# Mutating a minibinder against a Liquorilactobacillus satsumensis acetyltransferase

A phenylalanine on a target helix is the landmark of this site, with the side chains of a 93-residue minibinder gathered around it. The target is an acetyltransferase from Liquorilactobacillus satsumensis. Every structure and outcome here is a computed prediction, untested by experiment.

Target sequence: MTTQDYQQAYALWESVPGMHLSSLDNSFAGIARVIAANPTLCLVAVAQGEVVATALGATDGRKGYLYHVAVAKKQRGQGLAKTLVHTITARLKHRKINKLGLFVVADNQAGQEFWVHQGFKERADIKYLDLDL

Starting binder: PIRISYGGADSPDSIIVAFARFYLHEMRRFRGDRERLREIRARFSPELAEGLRRPARDASPAARRVYRLLQRHFEAPSPATLAELRRAVRAVQ

Predicted starting complex, target first:
Amino acid sequence: MTTQDYQQAYALWESVPGMHLSSLDNSFAGIARVIAANPTLCLVAVAQGEVVATALGATDGRKGYLYHVAVAKKQRGQGLAKTLVHTITARLKHRKINKLGLFVVADNQAGQEFWVHQGFKERADIKYLDLDL
Amino acid sequence: PIRISYGGADSPDSIIVAFARFYLHEMRRFRGDRERLREIRARFSPELAEGLRRPARDASPAARRVYRLLQRHFEAPSPATLAELRRAVRAVQ
């Protein structure tokens, strides 16, 4: 993904039901910073010149993170999200990052089931705390 | 067929052009909705001032002109300044 993909990626994120604000800034400059900080980990799938899926991978050198995993309605059911996530996972493993985390909104049961089916496990032993800076 | 993009690199020029193209897309999307267009410009104004400052410093003359036309259009929004911006974006290769 480059900033050239931002307009279409943003349109895709707006179109996905249950796409919520994350801890990531969704502004142009915010997404540009995420792309620049995470080379080869921010992915798009393109069909006929259109962005039809995204997955933003990130790492702090200790763990990997997934953000903005989205698939256009017309392309759902074709394994695009799985393909993008597997690519990110392989690249993180190559960098010796052995754990990948994500957030899913508590009332998004379908999203939770999808990630469990992909092998993600809920962490009931951790509380998440954040601070606005 | 579906192609997966693994990467690519942004340049100072590509960042400025991407911002301008996104802005122009939003102007087309909400054409005739003056209140919405004012809200969009207010949201984009800090990004133009701060997010594009470094790319604009390092940009080619053509892309730097796009940045200056963005600034002028945000200061005085009009069909004329929008049309100038659109032409300048098309001229950057």
């Amino acid at each position: 993904m480059t900033t050239q993909d931002y307009q279409q990626a943003y349109a895709l994120w707006e179109s996905v039901p249950g796409m919520h604000l994350s801890s990531l800034d969704n502004s142009f400059a915010g997404i540009a910073r995420v792309i620049a900080a995470n080379p080869t980990l921010c992915l798009v799938a393109v069909a006929q010149g259109e962005v039809v899926a995204t997955a933003l991978g990130a790492t702090d050198g200790r763990k990997g993170y997934l953000y903005h995993v989205a698939v256009a309605k017309k392309q759902r059911g074709q394994g695009l999200a799985k393909t993008l996530v597997h690519t990110i996972t392989a690249r993180l493993k190559h960098r010796k990052i052995n754990k990948l985390g994500l957030f899913v909104v508590a009332d998004n049961q379908a999203g939770q089931e999808f990630w469990v089916h992909q092998g993600f496990k809920e962490r009931a032993d951790i509380k998440y705390l954040d601070l606005d800076l | 067929p579906i192609r997966i993009s693994y990467g690519g690199a942004d340049s100072p020029d590509s960042i400025i052009v991407a911002f301008a193209r996104f802005y122009l897309h939003e102007m087309r999307r909400f054409r005739g909705d003056r209140e919405r267009l004012r809200e969009i410009r207010a949201r984009f104004s800090p990004e133009l001032a701060e997010g594009l400052r470094r790319p604009a410093r390092d940009a080619s003359p053509a892309a730097r002109r796009v940045y200056r036309l963005l600034q002028r259009h945000f200061e005085a929004p009009s069909p004329a300044t929008l049309a100038e911006l659109r032409r300048a974006v098309r001229a950057v290769q």

That phenylalanine is target F28, and the binder's first two helices lie against it. The first also runs past target Q4, Q7, Y10 and E14, while a short binder strand pairs with the target strand carrying V44 and V46. All mutations are in the binder. Each round is compared with the baseline, the best design so far.

## Round 1: D10N

Binder D10 sits in the loop before the first helix, packing against target T2 and T3 and hydrogen bonding to the backbone and side chain of T3. Introduce D10N and the prediction is a steep decline in binding.

The variant has no reliable placement on the target. Asparagine keeps the size of aspartate but trades a charged oxygen for an amide donor, so T3, at the start of a target helix, probably favors a carboxylate. D10 stays.

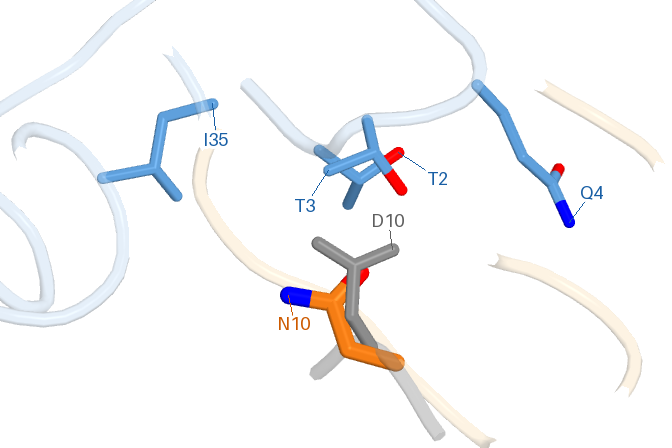
D10N near target T2, T3 and Q4, with the old side chain in gray, the new one in orange and target residues in blue. In every panel, a dashed line is a polar contact in that particular model; the description keeps to bonds found in a majority of the models.

## Round 2: F22H, E47V and L52T

Binder F22, on the first helix, rests against target Y6, Q7 and Y10. On the second helix, E47 packs against target S27 and F28 and hydrogen bonds to the backbone of F28 and A29, while L52 only grazes F28. With all three mutated, predicted binding deteriorates sharply versus the baseline.

No dependable complex emerges. Histidine is more polar than phenylalanine, and valine cannot make the side-chain hydrogen bonds of E47. Either could matter, but the effects are inseparable, and the set is dropped.

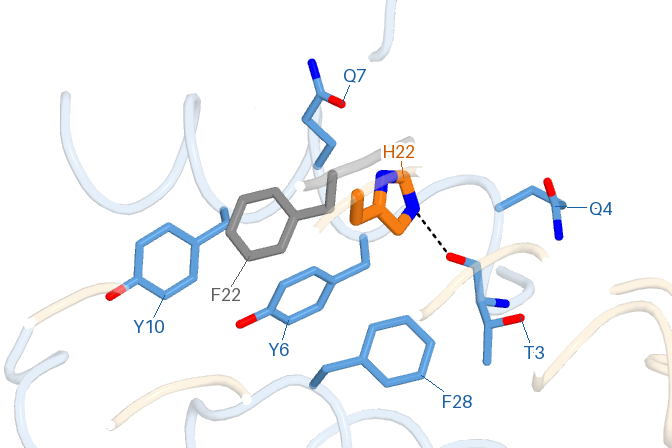
F22H beside target Y6, Q7 and Y10.

## Round 3: I2M, R3W and I15H

Binder I2, just before the strand, touches target L80. R3 pairs backbone to backbone with target V46, and I15 on the first helix leans on target F28. Versus the baseline, this variant is predicted to be a far weaker binder.

Its position on the target is uncertain. A polar histidine may be a poor partner for F28, though the bulky tryptophan or flexible methionine could also contribute. None is kept.

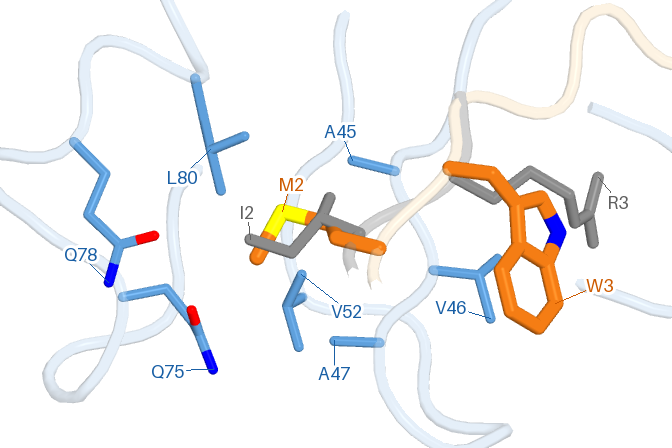
I2M and R3W near target V46, A47 and L80.

## Round 4: Y6L

Binder Y6, in the loop after the strand, packs against target L43, T87 and R91. With Y6L in place, modelled binding is stronger than for the baseline.

Leucine only brushes target T87 and R91, and binder F22 loses its contact with target Y10, so the contacts do not explain the gain. Perhaps the large ring is an awkward fit here. Y6L joins the baseline.

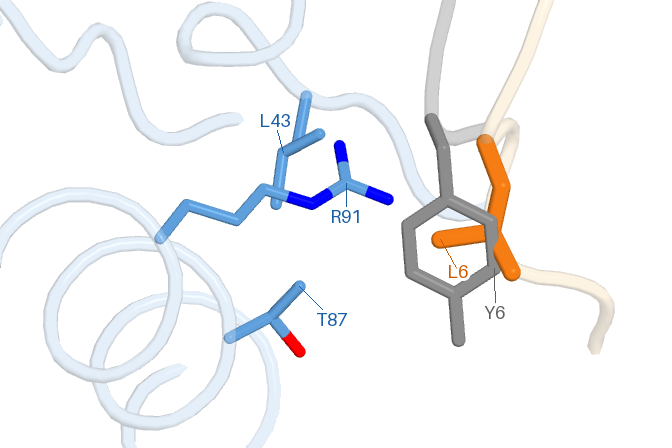
Y6L among target L43, T87 and R91.

## Round 5: L6E

The new binder L6 makes only glancing contact with target T87 and R91. Introduce L6E and what you get is a predicted improvement in binding.

Glutamate forms a salt bridge with target R91 and packs against T40, while its backbone hydrogen bonds to the backbone of target M1. Binder F22 also regains target Y10. The likely lesson is that a position facing arginine is better served by an opposite charge than by a hydrophobic group. E6 is carried forward.

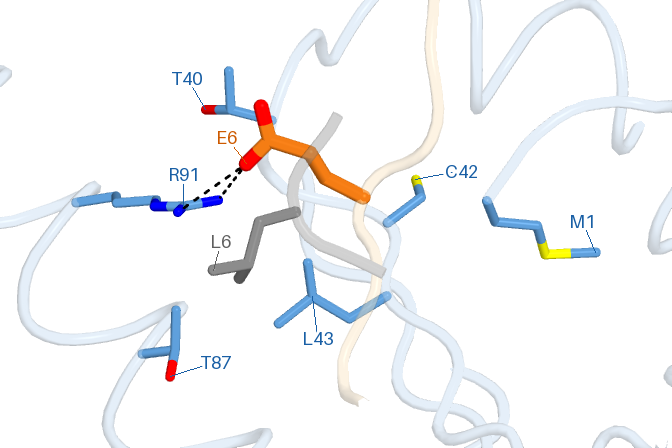
L6E with target M1, T40 and R91.

## Round 6: D10N, R21H and R29G

Binder D10 holds target T3. Along the first helix, R21 hydrogen bonds to target Q4 and R29 forms a salt bridge with target E14. With these three replaced, computed binding falls far below the baseline.

The binder finds no convincing pose. D10N did this alone in round 1, so the result says little about the arginines, although histidine has less reach and glycine cannot form a salt bridge. The baseline stands.

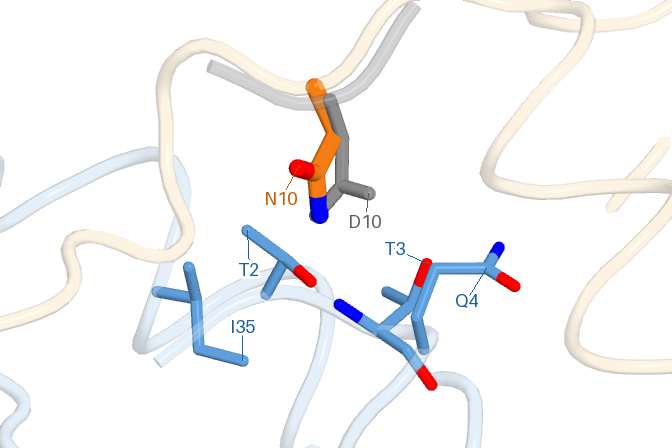
D10N near target T2 and T3, with the variant laid onto the earlier design's pose.

## Round 7: S5M

Binder S5 lies in the strand and pairs with target V44 through its backbone. Versus the baseline, the S5M variant is predicted to be the weaker binder.

Methionine keeps the pairing and packs against V44, and binder G7 gains a backbone hydrogen bond to target P39. These added contacts leave the decline unexplained. S5 is retained.

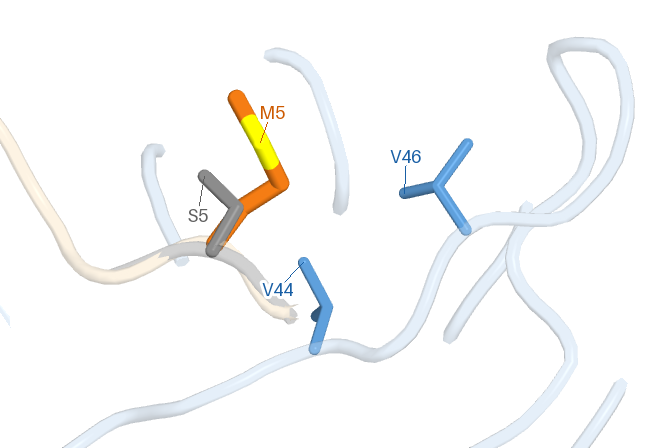
S5M beside target V44 and V46.

## Round 8: S5R, E6R and D10E

Binder S5 pairs with target V44, E6 bridges to target R91, and D10 hydrogen bonds to target T3. With all three mutations in place, binding is expected to be weaker than for the baseline.

Binder R5 adds a salt bridge to target D5, and E10 keeps the aspartate's contacts. R6, however, puts a positive charge beside target R91 and loses the bond to M1. Elsewhere, binder R43 gains a hydrogen bond to target Y10, binder E26 comes close to the like-charged target E14, and binder I4 leaves target T83. Charge reversal at position 6 is a plausible cause, though not isolated. The set is discarded.

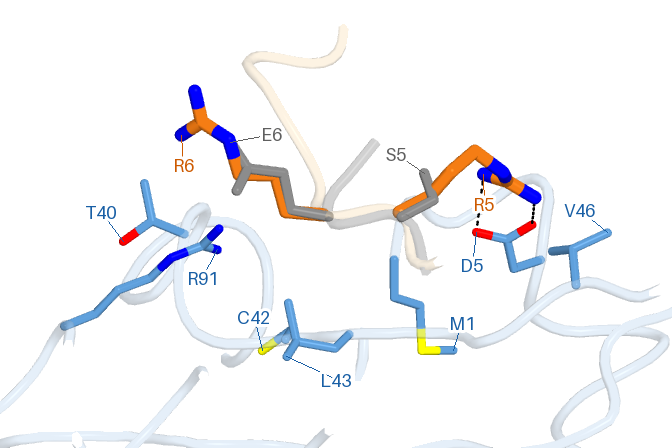
E6R and S5R with target D5, T40 and R91.

## Round 9: I2F

Binder I2 packs against target L80 at one end of the strand pairing. Introduce I2F and there is essentially no shift in predicted binding.

The ring keeps L80 and also reaches target A47. This edge of the interface seems to accept a larger hydrophobic group without rewarding it. I2 remains.

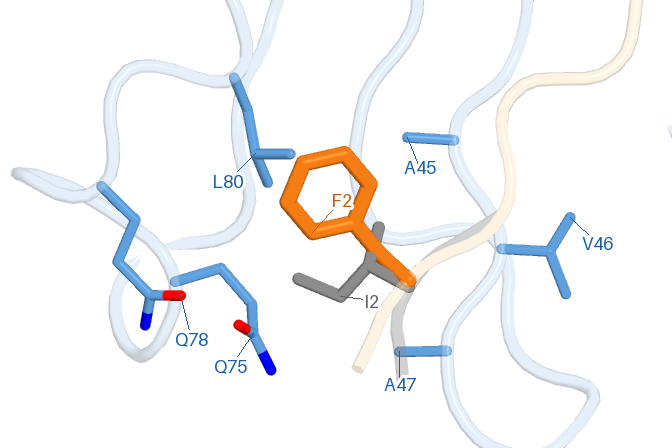
I2F near target A47 and L80.

## Round 10: R29Q

Binder R29 reaches from the first helix to make its salt bridge with target E14. For R29Q, modelled binding deteriorates versus the baseline.

Glutamine, shorter and neutral, makes no lasting contact with the target. Because this mutation comes alone, it is good evidence that the charge pair contributes. R29 stays.

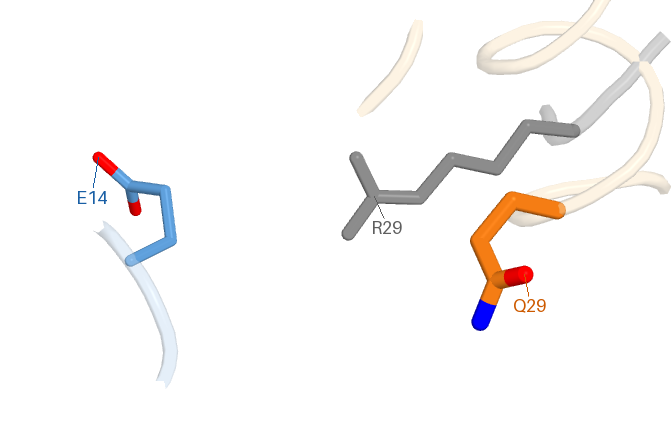
R29Q and target E14.

## Round 11: D10E

Binder D10 packs against target T2 and T3, with hydrogen bonds to T3. Versus the baseline, the D10E variant is predicted to be an equally good binder.

Glutamate preserves those contacts. Binder S5 adds a backbone hydrogen bond to target M1, and binder S14 gains a further bond to target Q4. Set beside D10N, this suggests that charge matters more than length here. The baseline keeps D10.

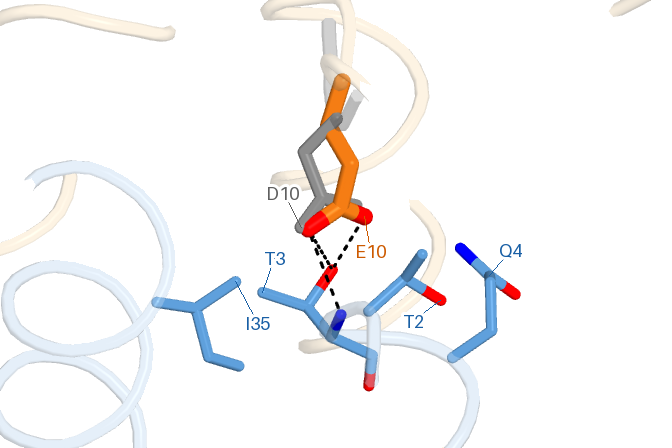
D10E near target T2, T3 and Q4.

## Round 12: R3M, I4D and I15N

In the binder strand, R3 pairs with target V46 and I4 packs against target T83 and L84. Binder I15 touches target F28. With these mutations in place, computed binding is far weaker than for the baseline.

No trustworthy pose remains. Aspartate would bring a charge against L84, and asparagine a polar amide against F28. Both are likely costly, but no single mutation can be blamed. All three are dropped.

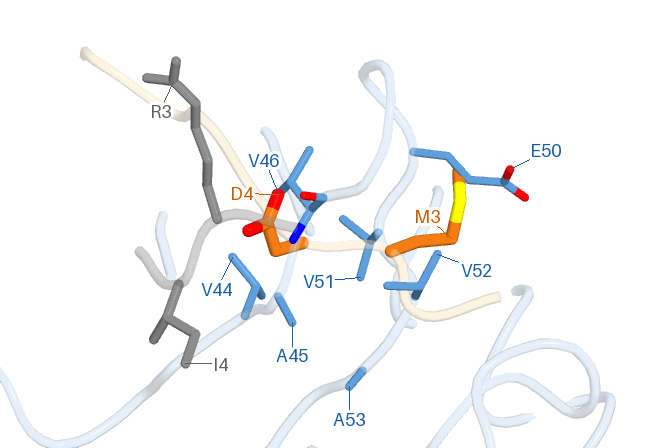
R3M and I4D near target V44, A45 and V46, with the variant laid onto the earlier design's pose.

## Round 13: S5R

Binder S5, backbone partner of target V44, now becomes arginine on its own. Introduce S5R and predicted binding stays about level.

Arginine keeps the pairing, packs against V44 and forms a salt bridge with target D5, while binder G7 bonds to target P39. The extra contacts bring no net gain, so S5 stays. Since S5R and D10E are each neutral alone, E6R becomes the likeliest source of the decline in round 8.

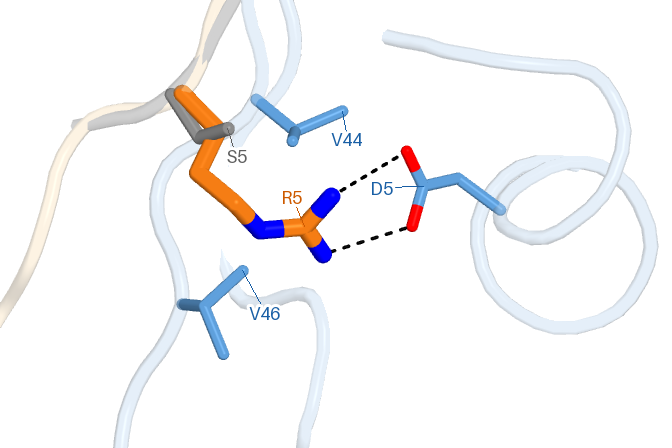
S5R with target D5, V44 and V46.

## Round 14: E6I, F19K and E47D

Binder E6 bridges to target R91, F19 on the first helix packs against target F28, and E47 hydrogen bonds to the target backbone at F28 and A29. With this trio mutated, expected binding drops far below the baseline.

The complex cannot be modelled with confidence. Isoleucine gives up a salt bridge, lysine sets a charge where a ring met F28, and aspartate may fall short of the backbone. Their shares are unknown, and none is adopted.

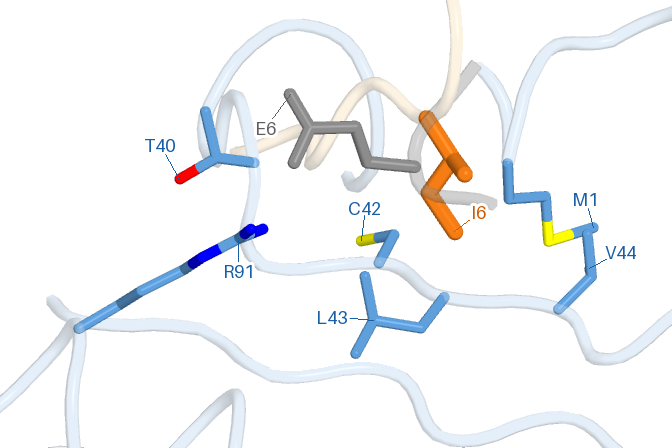
E6I near target M1, T40 and R91, with the variant laid onto the earlier design's pose.

## Round 15: E26R

Binder E26, on the first helix, has no consistent contact with the target. Versus the baseline, the E26R variant is predicted to bind about equally well.

Arginine forms a salt bridge with target E14. That glutamate already has binder R29 as a partner in the baseline, which may be why another adds little. E26 is retained.

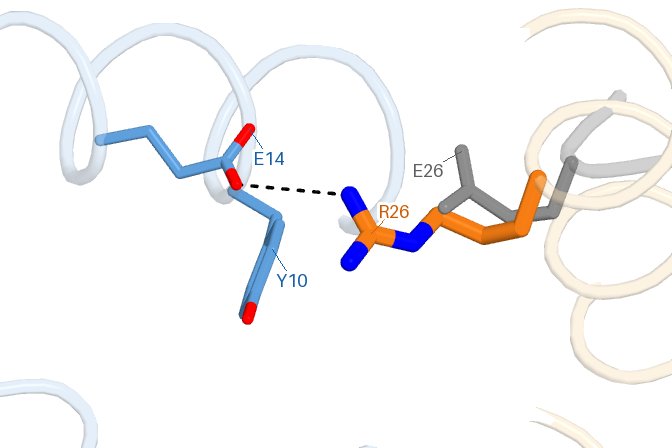
E26R near target Y10 and E14.

## Round 16: D10E, F44L and G51D

Binder D10 bonds to target T3. On the second helix, F44 makes no regular target contact and G51 just skims target A29. With these three mutations in place, predicted binding is stronger than for the baseline.

Binder D51 packs against A29 and forms a salt bridge with target R33. L44 stays clear of the target, and E10 brings the same contacts as in round 11. Binder I4 loses target T83, and binder E47 no longer packs against target S27 or F28. D10E was neutral alone, so the new salt bridge is an appealing explanation, but G51D is never separated from F44L. All three enter the baseline.

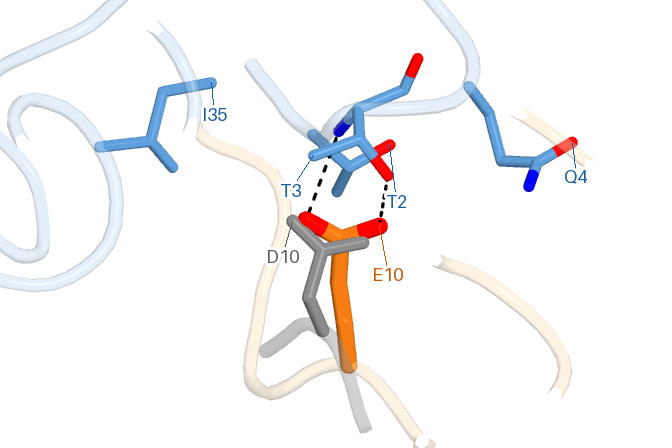
D10E beside target T2, T3 and Q4.

## Round 17: I4L, A18L and F22I

Binder I4 packs against target L84. A18 on the first helix nestles against target T3, Q4 and F28, and F22 covers target Y6, Q7 and Y10. Introduce these three mutations and the computed result is a large decline in binding.

The variant has no well-defined pose, although every replacement is hydrophobic. Shape probably matters: leucine may crowd the space around A18, and isoleucine lacks the flat face of F22. The causes cannot be separated, and the baseline stands.

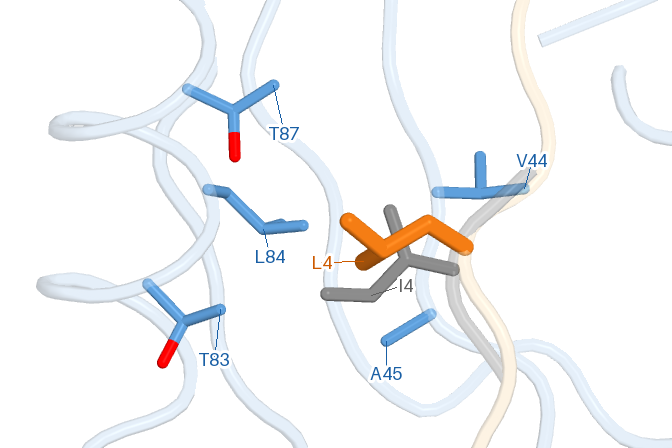
I4L near target V44, T83 and L84.

## The final design

The best design comes from round 16 and differs from the start by Y6E, D10E, F44L and G51D. Its interface is modelled confidently, and it is predicted to bind far better than the starting binder.

Final binder: PIRISEGGAESPDSIIVAFARFYLHEMRRFRGDRERLREIRARLSPELAEDLRRPARDASPAARRVYRLLQRHFEAPSPATLAELRRAVRAVQ

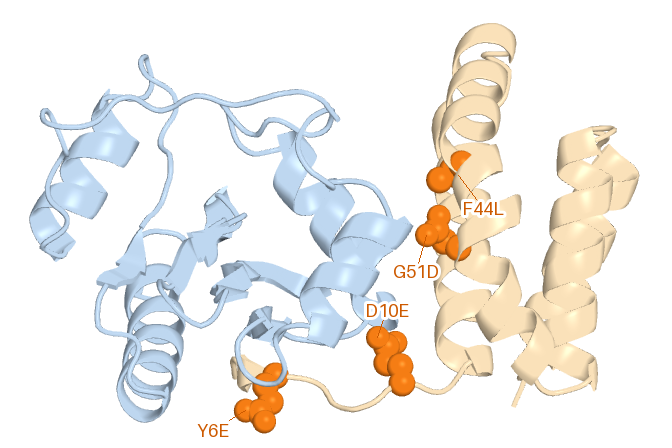
The whole final complex, with the target in pale blue, the binder in pale orange and side chains that differ from the start as orange spheres.

## What this target wants

The predictions favor well-placed charges: a carboxylate at binder position 10 for target T3, glutamate at 6 for target R91, and arginine at 29 for target E14. Aspartate at 51, facing target R33, also looks useful, though its contribution is not isolated.

They also favor keeping the close-fitting hydrophobic surface, with binder I15, the small A18 and F19 around target F28, F22 against target Y6, Q7 and Y10, and I4 against target L84. Binder E47 holds the target backbone at F28 and A29. Support for these positions comes only from contacts and combined mutations. The backbone of binder R3 and S5 pairs with target V46 and V44 in every confidently modelled design.

The clearest things to avoid are asparagine at binder position 10, glutamine at 29 and methionine at 5. A positive charge facing target R91 and polar groups against target F28 or L84 are probably unfavorable too. Added contacts alone are no guide, since those from I2F, S5R and E26R leave predicted binding about the same.